Biochemist: The target is a glutaredoxin domain-containing protein from Pentapetalae. Its site mixes greasy side chains with a lysine and exposed backbone, so an antibody must cover nonpolar surface while satisfying polar groups.

The target sequence is: MCHCSYCIKESDEFCTYIVVDHQDLKMEKVTRLASEKGVVIFTKSSCCLCYAVNILFQEIGVSPVVHEIDQDPDGREMEKALMRLGCNAPVPAVFIGGKLMGSTNEIMSMHLSGSLTQLLKPYQTSLS

The starting Fv, with heavy (HC) and light (LC) variable domains, is: VH: QVQLVQSGAEVKKPGASVKVSCKASGYTLYNQFINWVRQAPGQGLEWMGDINLNNDFIQYDKKFQGRVTMTRDTSISTAYMELSRLRSDDTAVYYCARGKDLSLLDQTFAVWGQGTTVTVSS VL: DIQMTQSPSFLSASVGDRVTITCRASQGIGNRLAWYQQKPEKAPKRLIYAASNLESGVPSRFSGSGSGTEFTLTISSLQPEDFATYYCQQGSPITSTFGQGTKLEIK

Modelled complex:
Amino acid sequence: MCHCSYCIKESDEFCTYIVVDHQDLKMEKVTRLASEKGVVIFTKSSCCLCYAVNILFQEIGVSPVVHEIDQDPDGREMEKALMRLGCNAPVPAVFIGGKLMGSTNEIMSMHLSGSLTQLLKPYQTSLS
Amino acid sequence: QVQLVQSGAEVKKPGASVKVSCKASGYTLYNQFINWVRQAPGQGLEWMGDINLNNDFIQYDKKFQGRVTMTRDTSISTAYMELSRLRSDDTAVYYCARGKDLSLLDQTFAVWGQGTTVTVSS
Amino acid sequence: DIQMTQSPSFLSASVGDRVTITCRASQGIGNRLAWYQQKPEKAPKRLIYAASNLESGVPSRFSGSGSGTEFTLTISSLQPEDFATYYCQQGSPITSTFGQGTKLEIK
Repeated sequence: MCHCSYCIKESDEFCTYIVVDHQDLKMEKVTRLASEKGVVIFTKSSCCLCYAVNILFQEIGVSPVVHEIDQDPDGREMEKALMRLGCNAPVPAVFIGGKLMGSTNEIMSMHLSGSLTQLLKPYQTSLS
Repeated sequence: QVQLVQSGAEVKKPGASVKVSCKASGYTLYNQFINWVRQAPGQGLEWMGDINLNNDFIQYDKKFQGRVTMTRDTSISTAYMELSRLRSDDTAVYYCARGKDLSLLDQTFAVWGQGTTVTVSS
Repeated sequence: DIQMTQSPSFLSASVGDRVTITCRASQGIGNRLAWYQQKPEKAPKRLIYAASNLESGVPSRFSGSGSGTEFTLTISSLQPEDFATYYCQQGSPITSTFGQGTKLEIK
């Protein structure tokens, strides 16, 4: 098992390390995919809520990049990676600009408050 | 050893702008977001917004929208915060901060810069 | 916006006391809550993340609890170095808000 460690300095003499296990969880793959294109959604093909969230983004004028993890050879490890990042469902997992926004409830809450539309302005498709 | 090192103290007149830098040293694999937080003398902490060091993600708290501009230079792992049309009540210590590398739903801040004092006076 | 209200704003206590600081969110935030300690002229130091997880190197007399809208920071036996200002913070991906602070003084 290969581990990567990163020091978060808490004092002049001490570090806190974050241990990253790239081999078991495919964490690097998930974060790389999430950081490409502006809006990325991880989904499963049987997920109705994933479809609803995708439709919401399209109504706002954004075309998300969708990764169906159940169609990926690494899908089980990617699911574990999403859960380690805090996605307990684990799908839909929504990333905007590489920042994990959450799942269905979080996205819907942001939409109802108007915050989602403001956040998405830079990513809206324009034919002007 | 992840560190955030900020530019030095600034003294400005009302109406001017200030640009504070925050250099991230040490390697971070996953969490690329630099947050800006200010603290007026004797007051609490105020989040201003954040920026990704490696892409075009930026967001501003609505209190500062229109006066704050956040930029980055990815080649030197540096974020910048510029606050325009300064007023005396913008006098504060300005911090940059970031969260843990692996917990992206934990958007609270494990690592802080040393702070940059900005004084706005005539 | 999610408002964070701390109570009390000011607390006077003696070494050895058990102290409790409360933070209330205006809407549910799950466990996306951190506690910070700040001493004069220093950057805040995170003590607790995700409501109840103790940061490495933080003494075990500090603990956090709560979920949803009500959260507490407890110091089980106050030490001289614990006199400081304490802040809670909610960590939404799109907004972050701090409580107004609790100044803990010796008396």

Numbering runs sequentially along each chain and follows no antibody scheme. How does this design meet the site?

Structural biologist: Every structure here, and every gain, loss or lack of change, is a computed estimate rather than a measurement. Target K99 forms a salt bridge with HC D50, hydrogen bonds to the backbone of LC P93, and lies against HC F33, F57 and Q107. HC F57 also covers target I96, G97, M101 and L119, while HC N52 and N55 hydrogen bond to the backbone of target G97. HC L104 and L105 rest on target L85, G86 and L100.

Biochemist: The first round is HC F57L, in CDR-H2. What happens?

Structural biologist: It is predicted to bind worse, so the starting design remains the incumbent, our best so far. Phenylalanine spans target residues from I96 to L119, whereas the leucine variant cannot be placed reliably. Leucine is hydrophobic too, so the ring's breadth may matter.

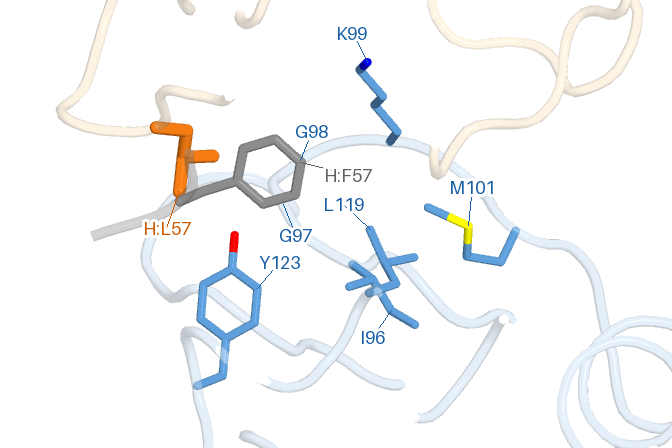
HC F57L near target I96, K99 and L119, with the old side chain gray, the new one orange and target residues blue. The close-ups each come from a single predicted structure, whose polar contacts are dashed; the discussion ignores those that don't recur across predictions.

Biochemist: And HC F57Q?

Structural biologist: That is predicted to be severely damaging, and it is dropped. No dependable binding arrangement emerges. A polar amide is probably a poor substitute for a ring lying against target I96, M101 and L119.

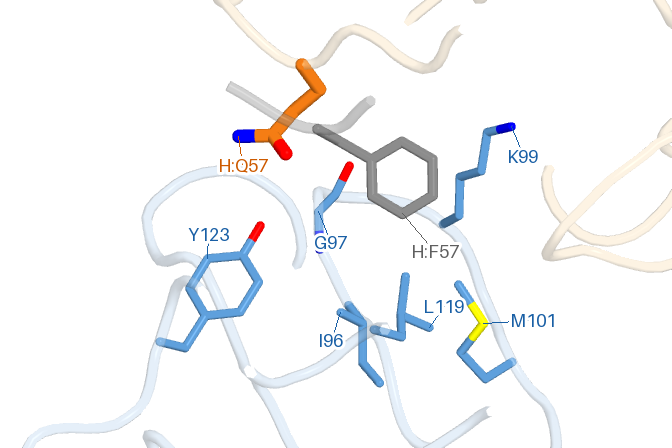
HC F57Q beside target I96, M101 and L119.

Biochemist: What about HC F57M?

Structural biologist: It is expected to be a much weaker binder, again with no trustworthy placement, so phenylalanine stays. Methionine is nonpolar and flexible. Taken with leucine, it suggests that this patch prefers a flat aromatic face to greasiness alone.

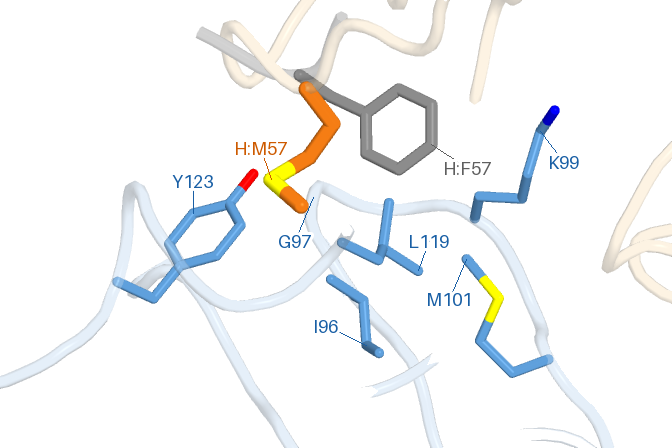
HC F57M, laid onto the earlier design's pose, with target I96, K99 and L119.

Biochemist: The next round combines HC N31D, HC D101G and LC N31K. How does it fare?

Structural biologist: The combination is predicted to be advantageous and becomes the incumbent. None of these positions holds a steady target contact before or after, but the antibody shifts. HC L104 gains a backbone-to-backbone hydrogen bond with target L85 and meets target G102, and HC Q107 bonds to the backbone of target L100. HC L105 leaves target G86 and L100. Glycine may let CDR-H3 settle differently, though no single mutation can take the credit.

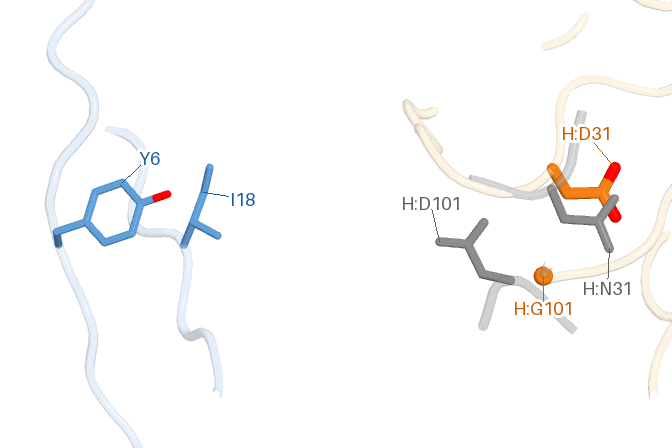
HC D101G and HC N31D, with target Y6 and I18.

Biochemist: From there, what do HC N55Q, LC P93D and LC I94M do?

Structural biologist: They are expected to give a weaker binder and are not kept. At HC 55, the longer amide trades a hydrogen bond with the target's G97 backbone for one with its S35 backbone. LC D93 loses proline's contacts with target K99 and M101, including the backbone hydrogen bond. LC M94 keeps target M110 and swaps S115 for M101 and L119. New bonds elsewhere, to target Y123 and L85, apparently do not compensate, but the blame cannot be divided.

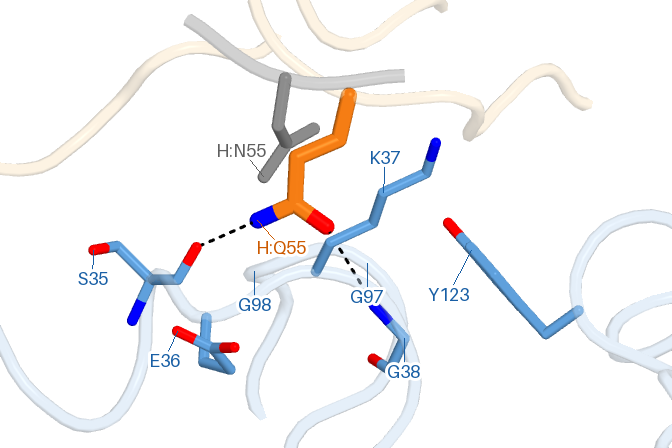
HC N55Q among target S35, G97 and Y123.

Biochemist: How about HC F33H, N55Y and Q107Y together?

Structural biologist: Predicted binding is worse, and the incumbent stands. HC H33 stays against target K99 and bonds to the G97 backbone, but gives up G98. HC Y55 leans on target S35 instead of bonding to G97, while HC Y107 keeps the bond to target L100 and adds contact with K99. Nearby, HC N52 loses its bond to target G97, and HC F57 comes off I96 and K99. The set may unsettle CDR-H2.

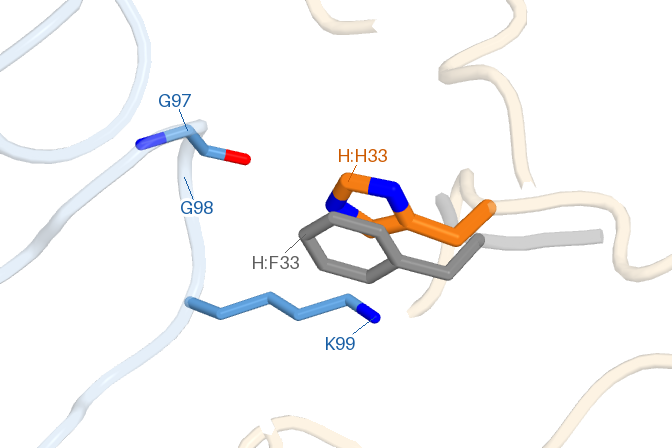
HC F33H next to target G97, G98 and K99.

Biochemist: And LC P93G on its own?

Structural biologist: The mutation is predicted to be damaging, so proline stays. Proline nestles against target K99 and M101 and bonds to K99 through its backbone, whereas glycine only grazes them. Glycine still has a carbonyl, so the ring probably helps hold that group in position as well as supplying surface.

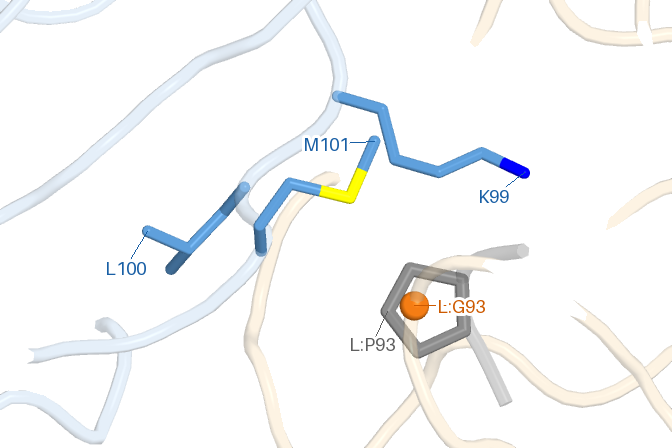
LC P93G with target K99, L100 and M101.

Biochemist: What follows from HC D50Q, F57T and Q107Y?

Structural biologist: That variant is predicted to bind far worse and is discarded. It has no reliable docked arrangement, so its contacts are unknown. It removes both the charge that pairs with target K99 and the ring over I96 and L119. Either loss could hurt, and the tyrosine's effect is not separated from theirs.

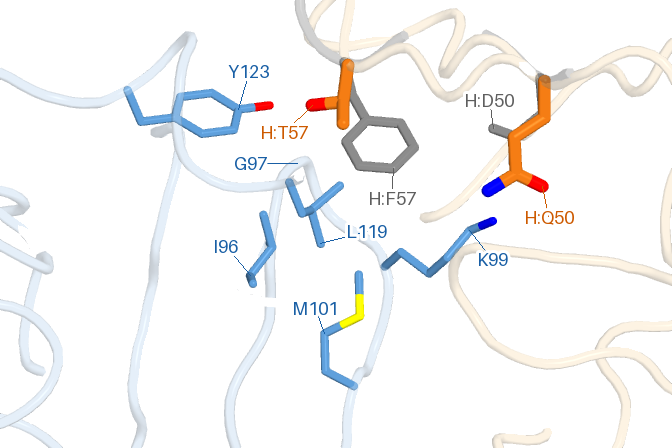
HC F57T and D50Q, laid onto the earlier design's pose, near target I96, K99 and L119.

Biochemist: What about HC F57Y?

Structural biologist: This is expected to be a stronger binder, and it takes over as incumbent. Tyrosine preserves the ring's contacts with target I96, G97, K99 and L119, and adds a hydrogen bond to K99. That fits the other substitutions here: the aromatic face seems to provide the fit, and a hydroxyl suits the patch's polar edge.

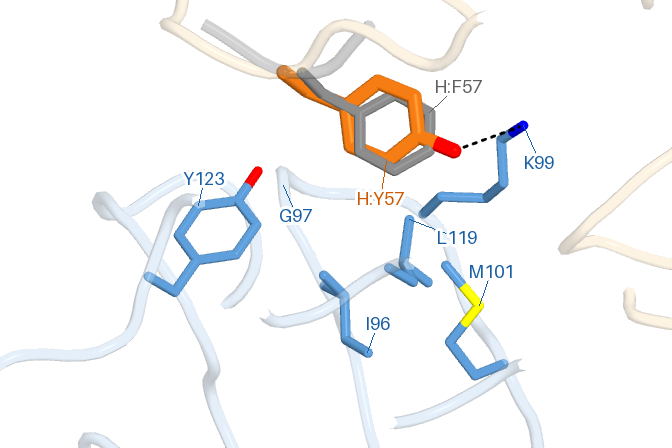
HC F57Y with target I96, G97, K99 and L119.

Biochemist: Next is HC Q32Y, in CDR-H1. How does it compare?

Structural biologist: It is predicted to be very damaging, so glutamine is retained. Neither residue touches the target consistently, and the contacts do not explain the result.

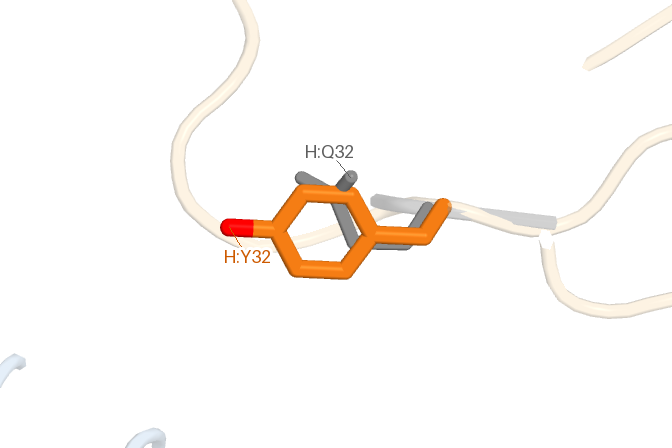
HC Q32Y, with no target residue close enough to draw.

Biochemist: And next door, HC F33N?

Structural biologist: A much weaker binder is expected, leaving the incumbent in place. Phenylalanine lies over target G98 and K99, while the asparagine variant has no convincing placement. A small amide probably cannot replace a ring against the lysine's hydrocarbon stem.

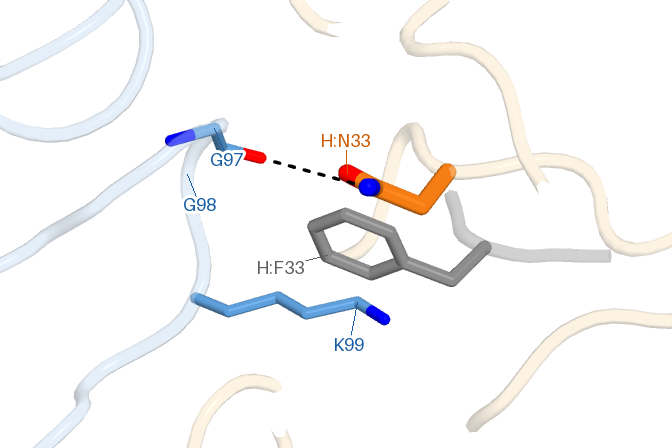
HC F33N beside target G97, G98 and K99.

Biochemist: What does HC G99S do, in CDR-H3?

Structural biologist: It is predicted to bind better and is carried forward. Neither glycine nor serine makes a lasting target contact, so the effect looks indirect, perhaps through a more restricted loop. HC G101 gains a backbone-to-backbone hydrogen bond with target L100, and target Y123 now meets HC D56 and bonds to the backbone of HC Y57. In exchange, HC Y30 leaves target M27, HC N52 loses its bond to target G97, and LC P93 stops pressing on target K99, though their hydrogen bond remains.

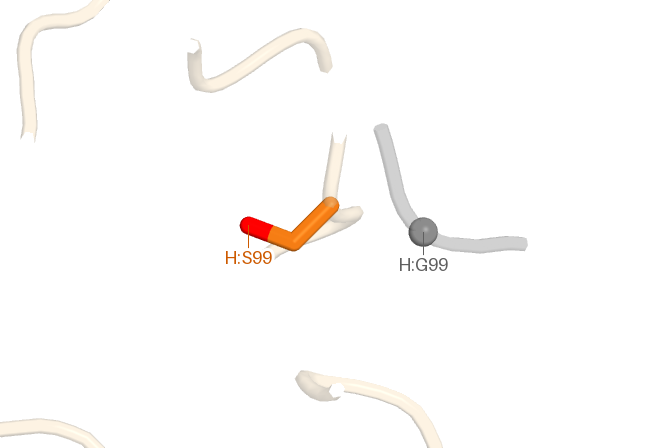
HC G99S, with no target residue near enough to show.

Biochemist: How do HC N55Q, I58P and S103A fare together?

Structural biologist: They are predicted to be highly damaging and are set aside. HC Q55 still touches target G97 but lacks asparagine's hydrogen bond. HC P58 loses a faint contact with target L119, and HC A103 only brushes target L85 and L100, where serine sits against L85. The antibody shifts, and HC Y57 leaves target I96 and G97 while settling against Y123. Proline might distort CDR-H2, but this round does not isolate it.

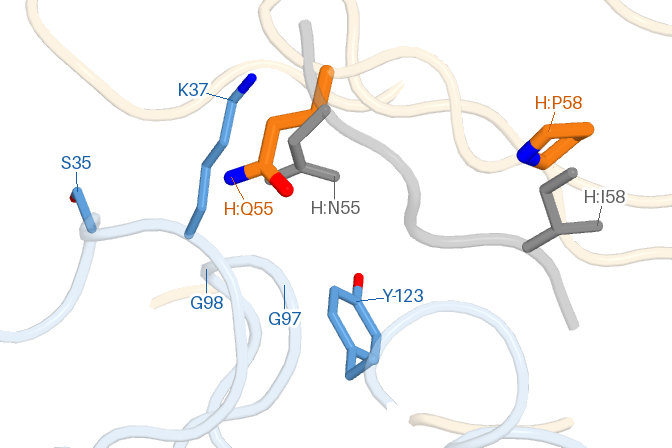
HC N55Q and I58P near target S35, G97 and Y123.

Biochemist: And HC F33L?

Structural biologist: Binding is predicted to be far worse, so the incumbent holds. The ring rests on target K99, and with leucine no credible complex emerges. Since asparagine also fares badly, shape seems to matter beyond hydrophobicity. Histidine, another flat ring, retains the K99 contact, although it appears only alongside other mutations.

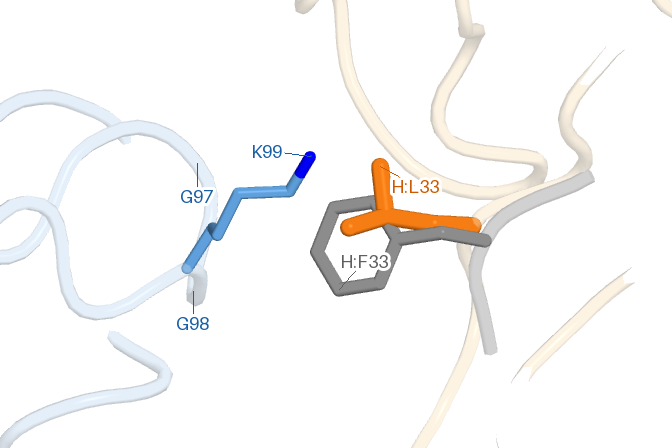
HC F33L, laid onto the earlier design's pose, with target G97, G98 and K99.

Biochemist: Which design comes out best overall?

Structural biologist: The one carrying HC N31D, F57Y, G99S and D101G with LC N31K. It is predicted to bind far better than the start, and its interface is modelled with confidence.

Its sequence is: VH: QVQLVQSGAEVKKPGASVKVSCKASGYTLYDQFINWVRQAPGQGLEWMGDINLNNDYIQYDKKFQGRVTMTRDTSISTAYMELSRLRSDDTAVYYCARSKGLSLLDQTFAVWGQGTTVTVSS VL: DIQMTQSPSFLSASVGDRVTITCRASQGIGKRLAWYQQKPEKAPKRLIYAASNLESGVPSRFSGSGSGTEFTLTISSLQPEDFATYYCQQGSPITSTFGQGTKLEIK

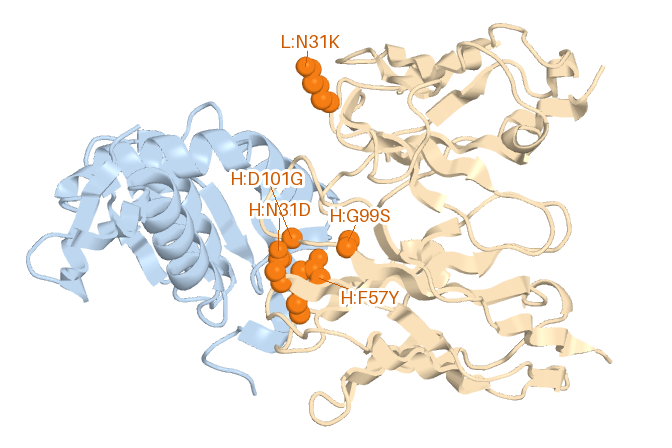
The whole final complex, with the target pale blue, the binder pale orange and side chains that differ from the start as orange spheres.

Biochemist: So what does this target want from a binder?

Structural biologist: The predictions favor enclosing target K99 with phenylalanine at HC 33, proline at LC 93 and an aromatic ring at HC 57, preferably tyrosine, which hydrogen bonds to it while covering target I96 and L119. HC D50 supplies the countercharge, though it is never changed alone.

They also favor pairing with the target's exposed backbone: G97 through the short amide of HC N55, L100 through HC G101 and Q107, and L85 through HC L104. Positions without target contacts matter too, with serine preferred to glycine at HC 99 and glutamine to tyrosine at HC 32. They argue against nonaromatic replacements at HC 33 or 57, even hydrophobic ones, against glycine at LC 93, and, more tentatively, against combinations that break the hydrogen bond between HC 55 and target G97.